Minibinder substitutions against glutathione S-transferase GstB

The target is glutathione S-transferase GstB from Rhodobacterales.

Target sequence: MKLYGRKTSINVQKVRWLLEELGMAHELQELGGAFGGLDTAEFAALNPNKLVPVLVDGDLVLWESNAILRYLARHHSKGAVEGRSAAEIAQADMWMEWFQSTAFAPLTAVFYQTVRLPRADRDPGTCAAAVQRLNSAYQLLDQQLEGRDFLVAERLTLGDIVVGSSLYRYFTMAFDRPALPALEAYYDRLQQRPAYVEGVMVSYESLRAKES

Starting binder sequence: MSFEEGLDEFRRELRRAGNDDDEFVEDSPAARRFFKVFFKVLRALFQGAPPEELMELFREFREALREARR

Predicted starting complex, target first:
Amino acid sequence: MKLYGRKTSINVQKVRWLLEELGMAHELQELGGAFGGLDTAEFAALNPNKLVPVLVDGDLVLWESNAILRYLARHHSKGAVEGRSAAEIAQADMWMEWFQSTAFAPLTAVFYQTVRLPRADRDPGTCAAAVQRLNSAYQLLDQQLEGRDFLVAERLTLGDIVVGSSLYRYFTMAFDRPALPALEAYYDRLQQRPAYVEGVMVSYESLRAKES
Amino acid sequence: MSFEEGLDEFRRELRRAGNDDDEFVEDSPAARRFFKVFFKVLRALFQGAPPEELMELFREFREALREARR
């Protein structure tokens, strides 16, 4: 099994976290960002969108990080991470969709405005608008997690993989957050998982803009 | 350019940016203009800007994207 990606990519981290939870060996082919290699005919043959991650599992070539997660959960987790019922699978999928439609854009904006752009190229108004939307979204997560250890089941599911992969950036980027006691406790519990530390808690300092 | 075409073009670049796989990591005048316009669009979307404003921003974005891809 081969994974094309970069350890600092949040979408690659989702896949790497799940592979570590499943104890699955894989080869990581590094490309994207500073590694380059995305704009080649060879990579376009694997993924016409020229984005990481791409999973190669025997004859199967699969792109879209969430599609990769669903494949691994179905065919390699024996249902443990996918969900034990149609209802659990649907609710995990609901949270995966929620992240992509609600949290992805403001999280990306805050990451650029606090990490990836030089200070001279930042827009405080854009940052403030993105932070407001991001904090509102994560207050919903906090409420959902009251009295729960996981988003969907009494154990890790794909809903947690997608949402939880965002929390390293959310809690370590330099912006003001409201009190989120349930979400903070959830993040503390995830940090106790060796797979989360290995897959998700990867420094993004190499992505930080150089000043002068 | 239609509204839908402009929105789709912007969403593709938002996807690249959020993947941290964008090609415009290097500091250049074109890359800086690209991100300046990119975040003007994104802020306008967050704030529910009217379609006329978004259309003008999508046109500006297309120009910035073409310059950055050179």

All structures and outcomes here come from computational prediction, and nothing has been measured.

Step 1 makes R15A, G18Y and L42W in the starting binder. In helix 1, R15 forms a salt bridge with target E64 and rests on target L51, while G18 grazes the target around F104 and T108. In helix 2, L42 meets target A109. Predicted affinity is severely compromised, so the starting design remains the parent, the best design so far. Y18 and W42 reach more target surface, but A15 holds nothing, and binder L14 and F46 both leave target A105. The lost salt bridge or crowding by the new rings could be responsible.

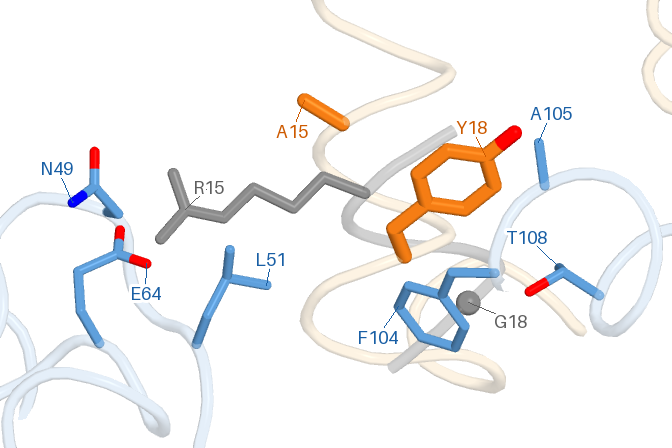
G18Y and R15A near target L51, E64, F104 and T108, with old side chains gray, new ones orange and target residues blue. Each close-up shows one of several predicted models, with close polar atoms joined by dashes; some don't hold up in repeat predictions, and the text doesn't count them.

Step 2 is F46R, in helix 2. F46 lies against target A105, P106, A109, A129, A130 and R133, and its backbone hydrogen-bonds to R133. The R46 form is predicted to perform far worse than the parent and is dropped. It cannot be placed reliably on the target. A positive charge probably suits neither this largely nonpolar patch nor the neighboring target arginine.

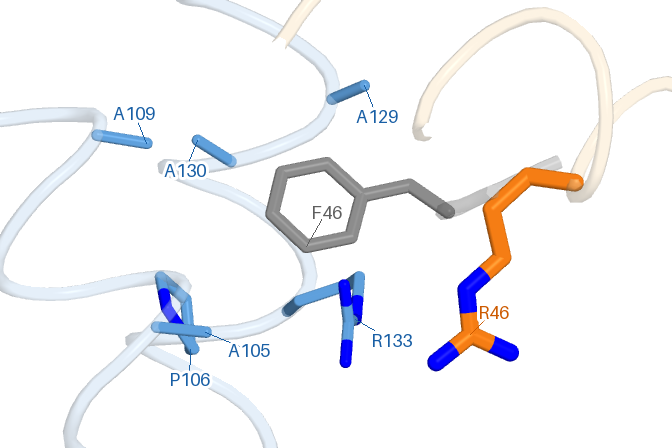
F46R with target A105, P106, A109, A129, A130 and R133.

Step 3 is A17V, in helix 1. A17 touches target Y112 and hydrogen-bonds to it through the backbone. The predicted effect on binding is an improvement, and this variant becomes the parent. V17 keeps both interactions, while binder D20 loses touch with target L207 and binder L42 loosens from target A109. Valine may cover the tyrosine ring more fully, though no new contact explains the gain.

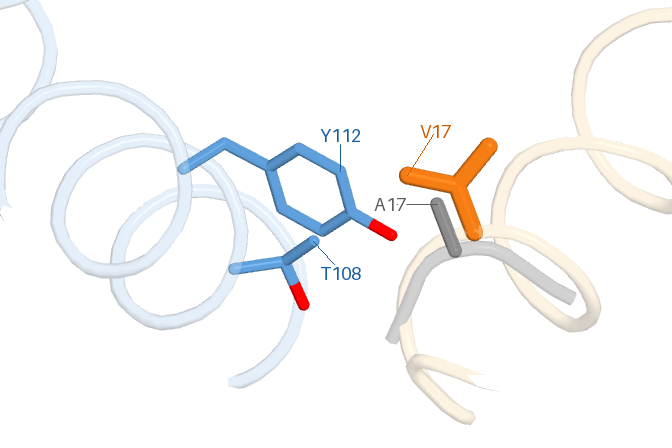
A17V beside target T108 and Y112.

Step 4 is E23D, in the loop between the helices, where E23 only brushes target G33 and A34. The variant's predicted affinity probably stays level with the parent's, and E23 stays. D23 settles more closely against the same residues, which apparently adds little.

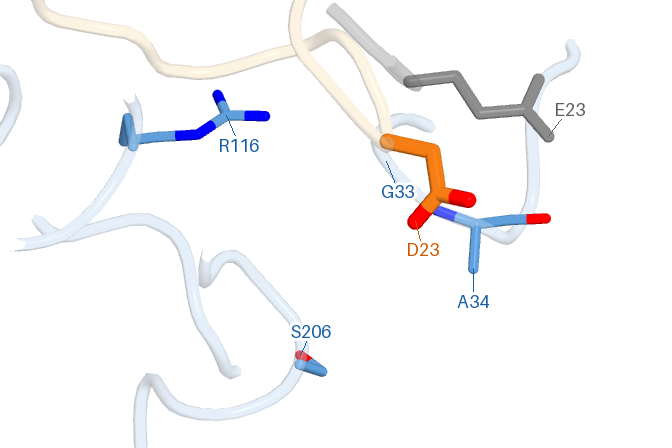
E23D with target G33, A34, R116 and S206.

Step 5 combines G18V, F35V and F46I. G18 is in faint contact with target F104 and T108, F35 in helix 2 lies on target Y112 and L117, and F46 covers its nonpolar patch. Predicted affinity falls sharply, and the parent stands. V18 gains a firmer seat on target F104 and T108, but V35 keeps only target L117, and I46 only target A130 and R133. The smaller, branched side chains likely cannot span what the rings covered.

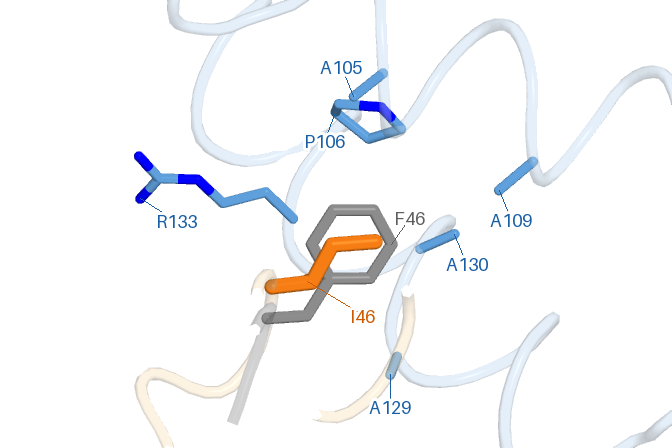
F46I with target A105, P106, A109, A130 and R133.

Step 6 makes R16K, F39K and Q47I. R16 in helix 1 hydrogen-bonds to the backbone of target N49 and leans on target L51. In helix 2, F39 sits among target A109, Y112, L117 and T126, and Q47 skims target A129. This form is expected to bind far worse than the parent and is discarded. No dependable binding position emerges. Lysine in the mostly hydrophobic site of F39 is a plausible cause, but it is not tested alone.

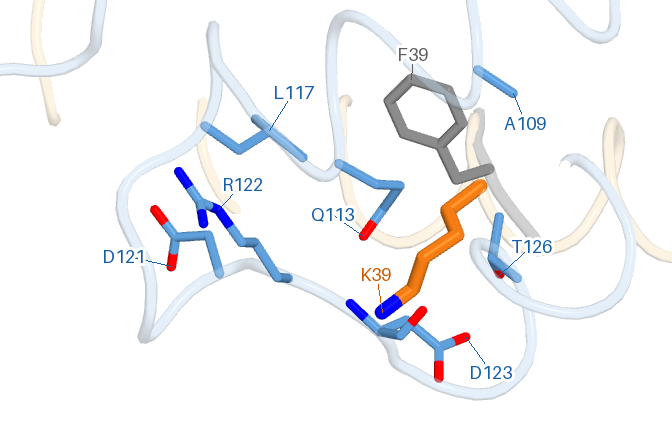
F39K laid onto the parent's pose, near target A109, Q113, L117 and T126.

Step 7 is E23G, removing the loop side chain beside target G33 and A34. The computed effect on binding is neutral, and the parent is kept. G23 makes no lasting target contact, which suggests that the glutamate contributes little.

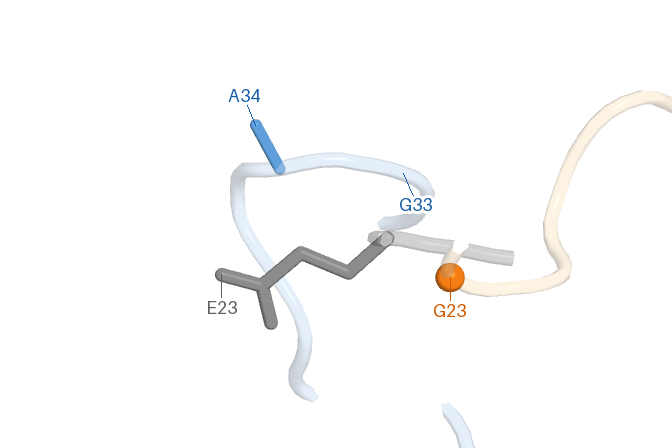
E23G beside target G33 and A34.

Step 8 makes V25F, D27E and R70K. V25 in the loop lightly touches target Y112 and R116, while D27 and the terminal R70 have no regular target partner. Predicted affinity probably stays level with the parent's, and none is carried forward. The new residues all lack stable target contacts, so the changes seem too peripheral to matter.

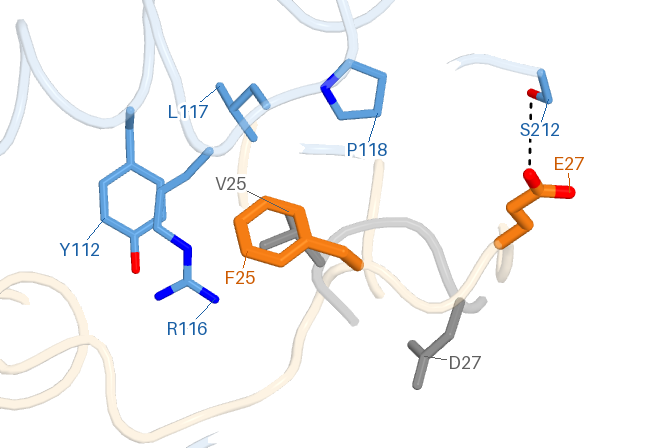
V25F and D27E near target Y112, R116, L117 and P118.

Step 9 combines L14W, N19L and R43Y. In helix 1, L14 rests on target F104 and A105, and N19 hydrogen-bonds to target R6, N11 and the V52 backbone. R43 in helix 2 pairs with target D123 and lies along target G125 and T126. Predicted affinity is heavily compromised, leaving the parent in place. The model finds no convincing complex. Leucine cannot make asparagine's side-chain hydrogen bonds and tryptophan may be too bulky, but the effects cannot be separated.

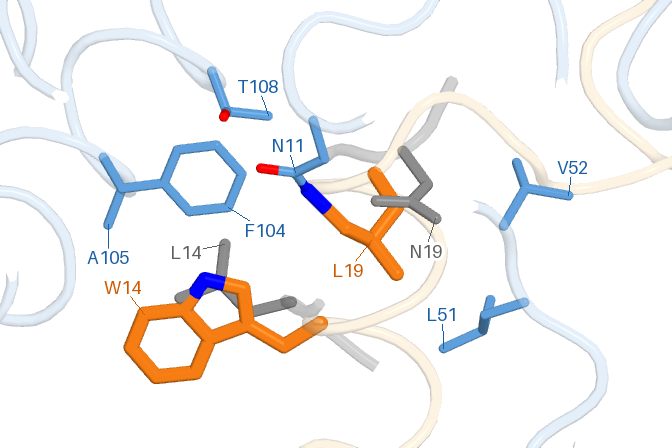
N19L and L14W with target N11, L51, V52, F104 and A105.

Step 10 makes E23S, L42M and R43K. E23 borders target G33 and A34, L42 now only grazes target A105 and A109, and R43 forms its salt bridge with target D123. This form is predicted to perform on a par with the parent and is not adopted. S23 has no persistent contact, M42 sits more snugly on both alanines, and K43 keeps target G125 and T126 without the salt bridge. That bridge may be dispensable, or methionine may offset its loss.

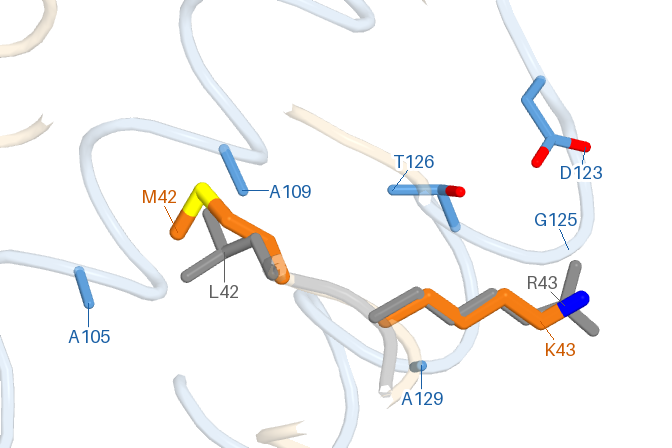
R43K and L42M with target A105, A109, D123, G125 and T126.

Step 11 makes D20E, D21R and V41T. In the loop, D20 pairs with target R169, touches target F111 and has a backbone hydrogen bond to target R6. D21 pairs with target R6 and contacts target G33 and L38. V41 in helix 2 is clear of the target. The predicted effect on binding is an improvement, and all three substitutions enter the parent.

E20 now forms salt bridges with both target R6 and R169 and also reaches target R116 and L207. R21 pairs with target D39, hydrogen-bonds to the target K50 backbone and adds contact with target L51, while T41 makes no contact. Binder E23, F24 and V25 gain contacts, though binder N19 loses its bond to target N11 and binder R43 its bridge to target D123. The longer acid plausibly takes over target R6, freeing position 21 to match a target aspartate, but no substitution is isolated.

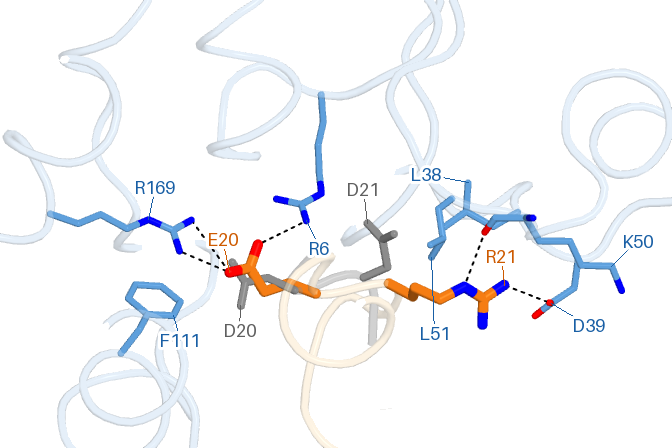
D20E and D21R with target R6, D39, K50, F111 and R169.

Step 12 combines N19K, R32T and F46M. N19 contacts target R6, L51 and V52, R32 in helix 2 leans on target D121, and F46 occupies the patch beside target R133. Predicted affinity probably sinks far below the parent's, and the variant is set aside. Its placement on the target is uncertain. Lysine near target R6 and the loss of the ring at 46 are both possible causes.

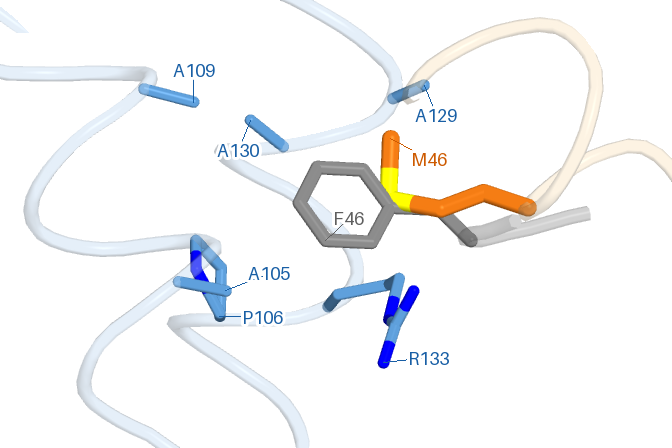
F46M with target A105, P106, A109, A130 and R133.

Step 13 is R32K, at the residue resting against target D121. Predicted affinity is essentially unaltered, so R32 stays. K32 makes the same contact, and either long, positive side chain seems adequate beside this acid.

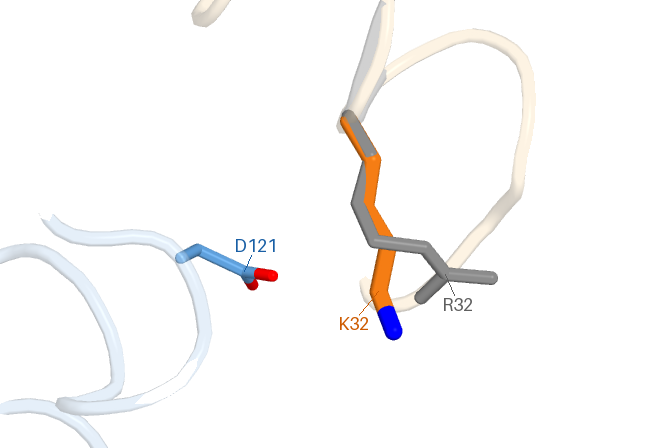
R32K beside target D121.

Step 14 is E20L, replacing the loop glutamate that bridges target R6 and R169 and touches target F111, R116 and L207. The L20 form is expected to bind far worse than the parent and is dropped. Leucine keeps the backbone bond to target R6 and lies against target F111 and Y112, but both salt bridges disappear. Hydrophobic contact apparently cannot replace a negative charge among these arginines.

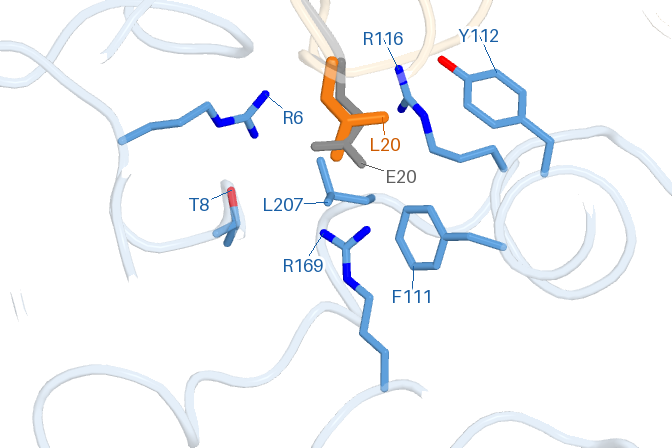
E20L with target R6, F111, Y112, R116 and R169.

Step 15 makes L14E, F35G and L42Q. L14 covers target F104, A105 and T108, F35 lies on target Y112 and L117, and L42 brushes target A105 and A109. The predicted effect on binding is a large reduction, and the parent stands. E14 and Q42 make only glancing contacts and G35 none. Binder D22 gains interactions with target Y112 and R116, but binder R16 and E20 lose hydrogen bonds. Lost hydrophobic contact is the likely cost, and glycine may also weaken helix 2.

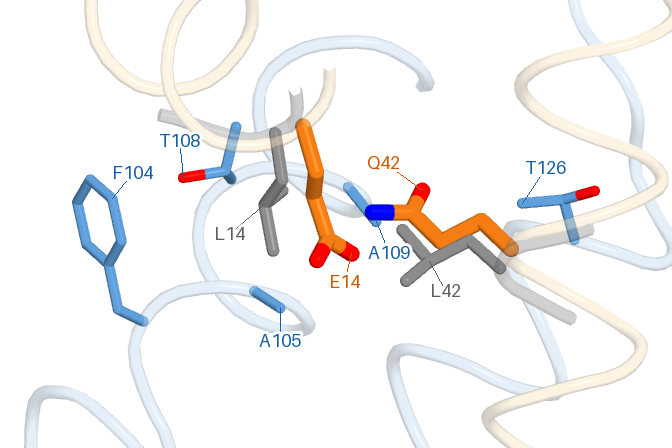
L14E and L42Q with target F104, A105, T108, A109 and T126.

Step 16 combines N19Q, F39Y and F46I. N19 hydrogen-bonds to the target V52 backbone, F39 nestles by target A109 and Y112, and F46 spans target A105 to R133. Predicted affinity probably falls far below the parent's, and the variant is discarded. No trustworthy arrangement of the complex is found. Isoleucine covered less of the patch in step 5, and the longer amide or added hydroxyl may also fit poorly.

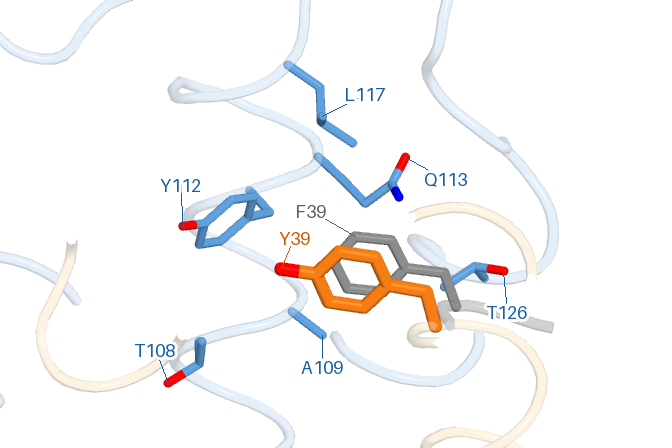
F39Y with target A109, Y112, Q113, L117 and T126.

Step 17 makes L14N, F24A and F46L. L14 sits on target F104, A105 and T108, F24 in the loop touches target K210, and F46 covers its usual patch. Predicted affinity is compromised, and the parent is kept. N14 retains only faint contact, A24 leaves target K210, and L46 holds target A130 and R133 but gives up target A105, P106 and A109. Reduced nonpolar coverage probably accounts for the decline.

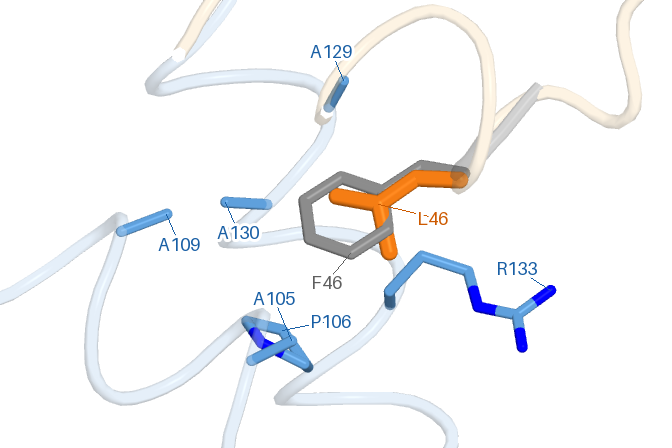
F46L with target A105, P106, A109, A130 and R133.

Step 18 makes V17I, R21Y and F46D. V17 rests on target Y112, R21 pairs with target D39, and F46 lies over the target's alanines and P106. This form is predicted to perform far worse than the parent and is not kept. The model cannot settle on a binding position. Tyrosine cannot form the salt bridge and aspartate puts charge on a nonpolar surface, so either could contribute. Isoleucine's share is unknown.

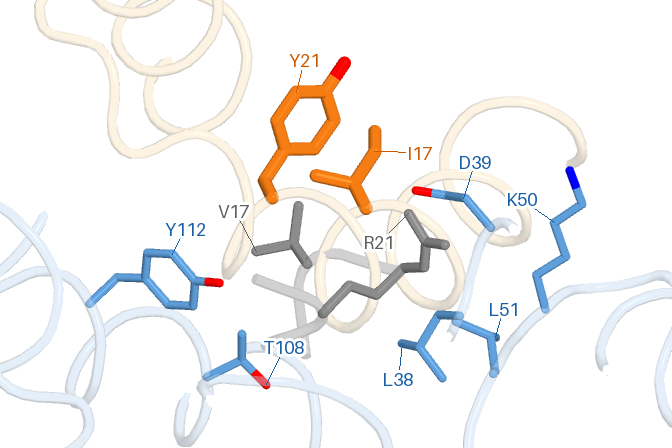
R21Y and V17I laid onto the parent's pose, with target D39, K50, L51 and Y112.

The best design is the step 11 variant, carrying A17V, D20E, D21R and V41T. It is predicted to bind far better than the starting design, and its interface is modelled with confidence.

Final binder sequence: MSFEEGLDEFRRELRRVGNERDEFVEDSPAARRFFKVFFKTLRALFQGAPPEELMELFREFREALREARR

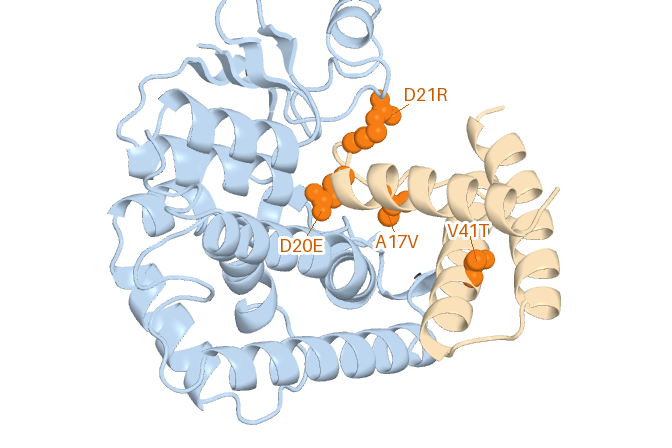
The final complex, with the target pale blue, the binder pale orange and side chains that differ from the start as orange spheres.

The predictions favor a binder that combines hydrophobic coverage with matched loop charges. Single substitutions support phenylalanine over arginine at binder position 46, on the target's alanine-rich patch, an acid at 20 between target R6 and R169, and valine over alanine at 17 against target Y112. Combined substitutions give less direct support for binder R21 facing target D39, L14 on target F104 and A105, F35 and F39 around target Y112 and L117, and the polar contacts of binder R15, R16 and N19.

Binder position 23 tolerates several side chains, 32 and 43 accept lysine, and the changes tried at 25, 27 and 70 make little difference. The predictions argue against removing the charge at 20, shrinking the phenylalanines of helix 2, or putting polar or charged groups on the hydrophobic contacts.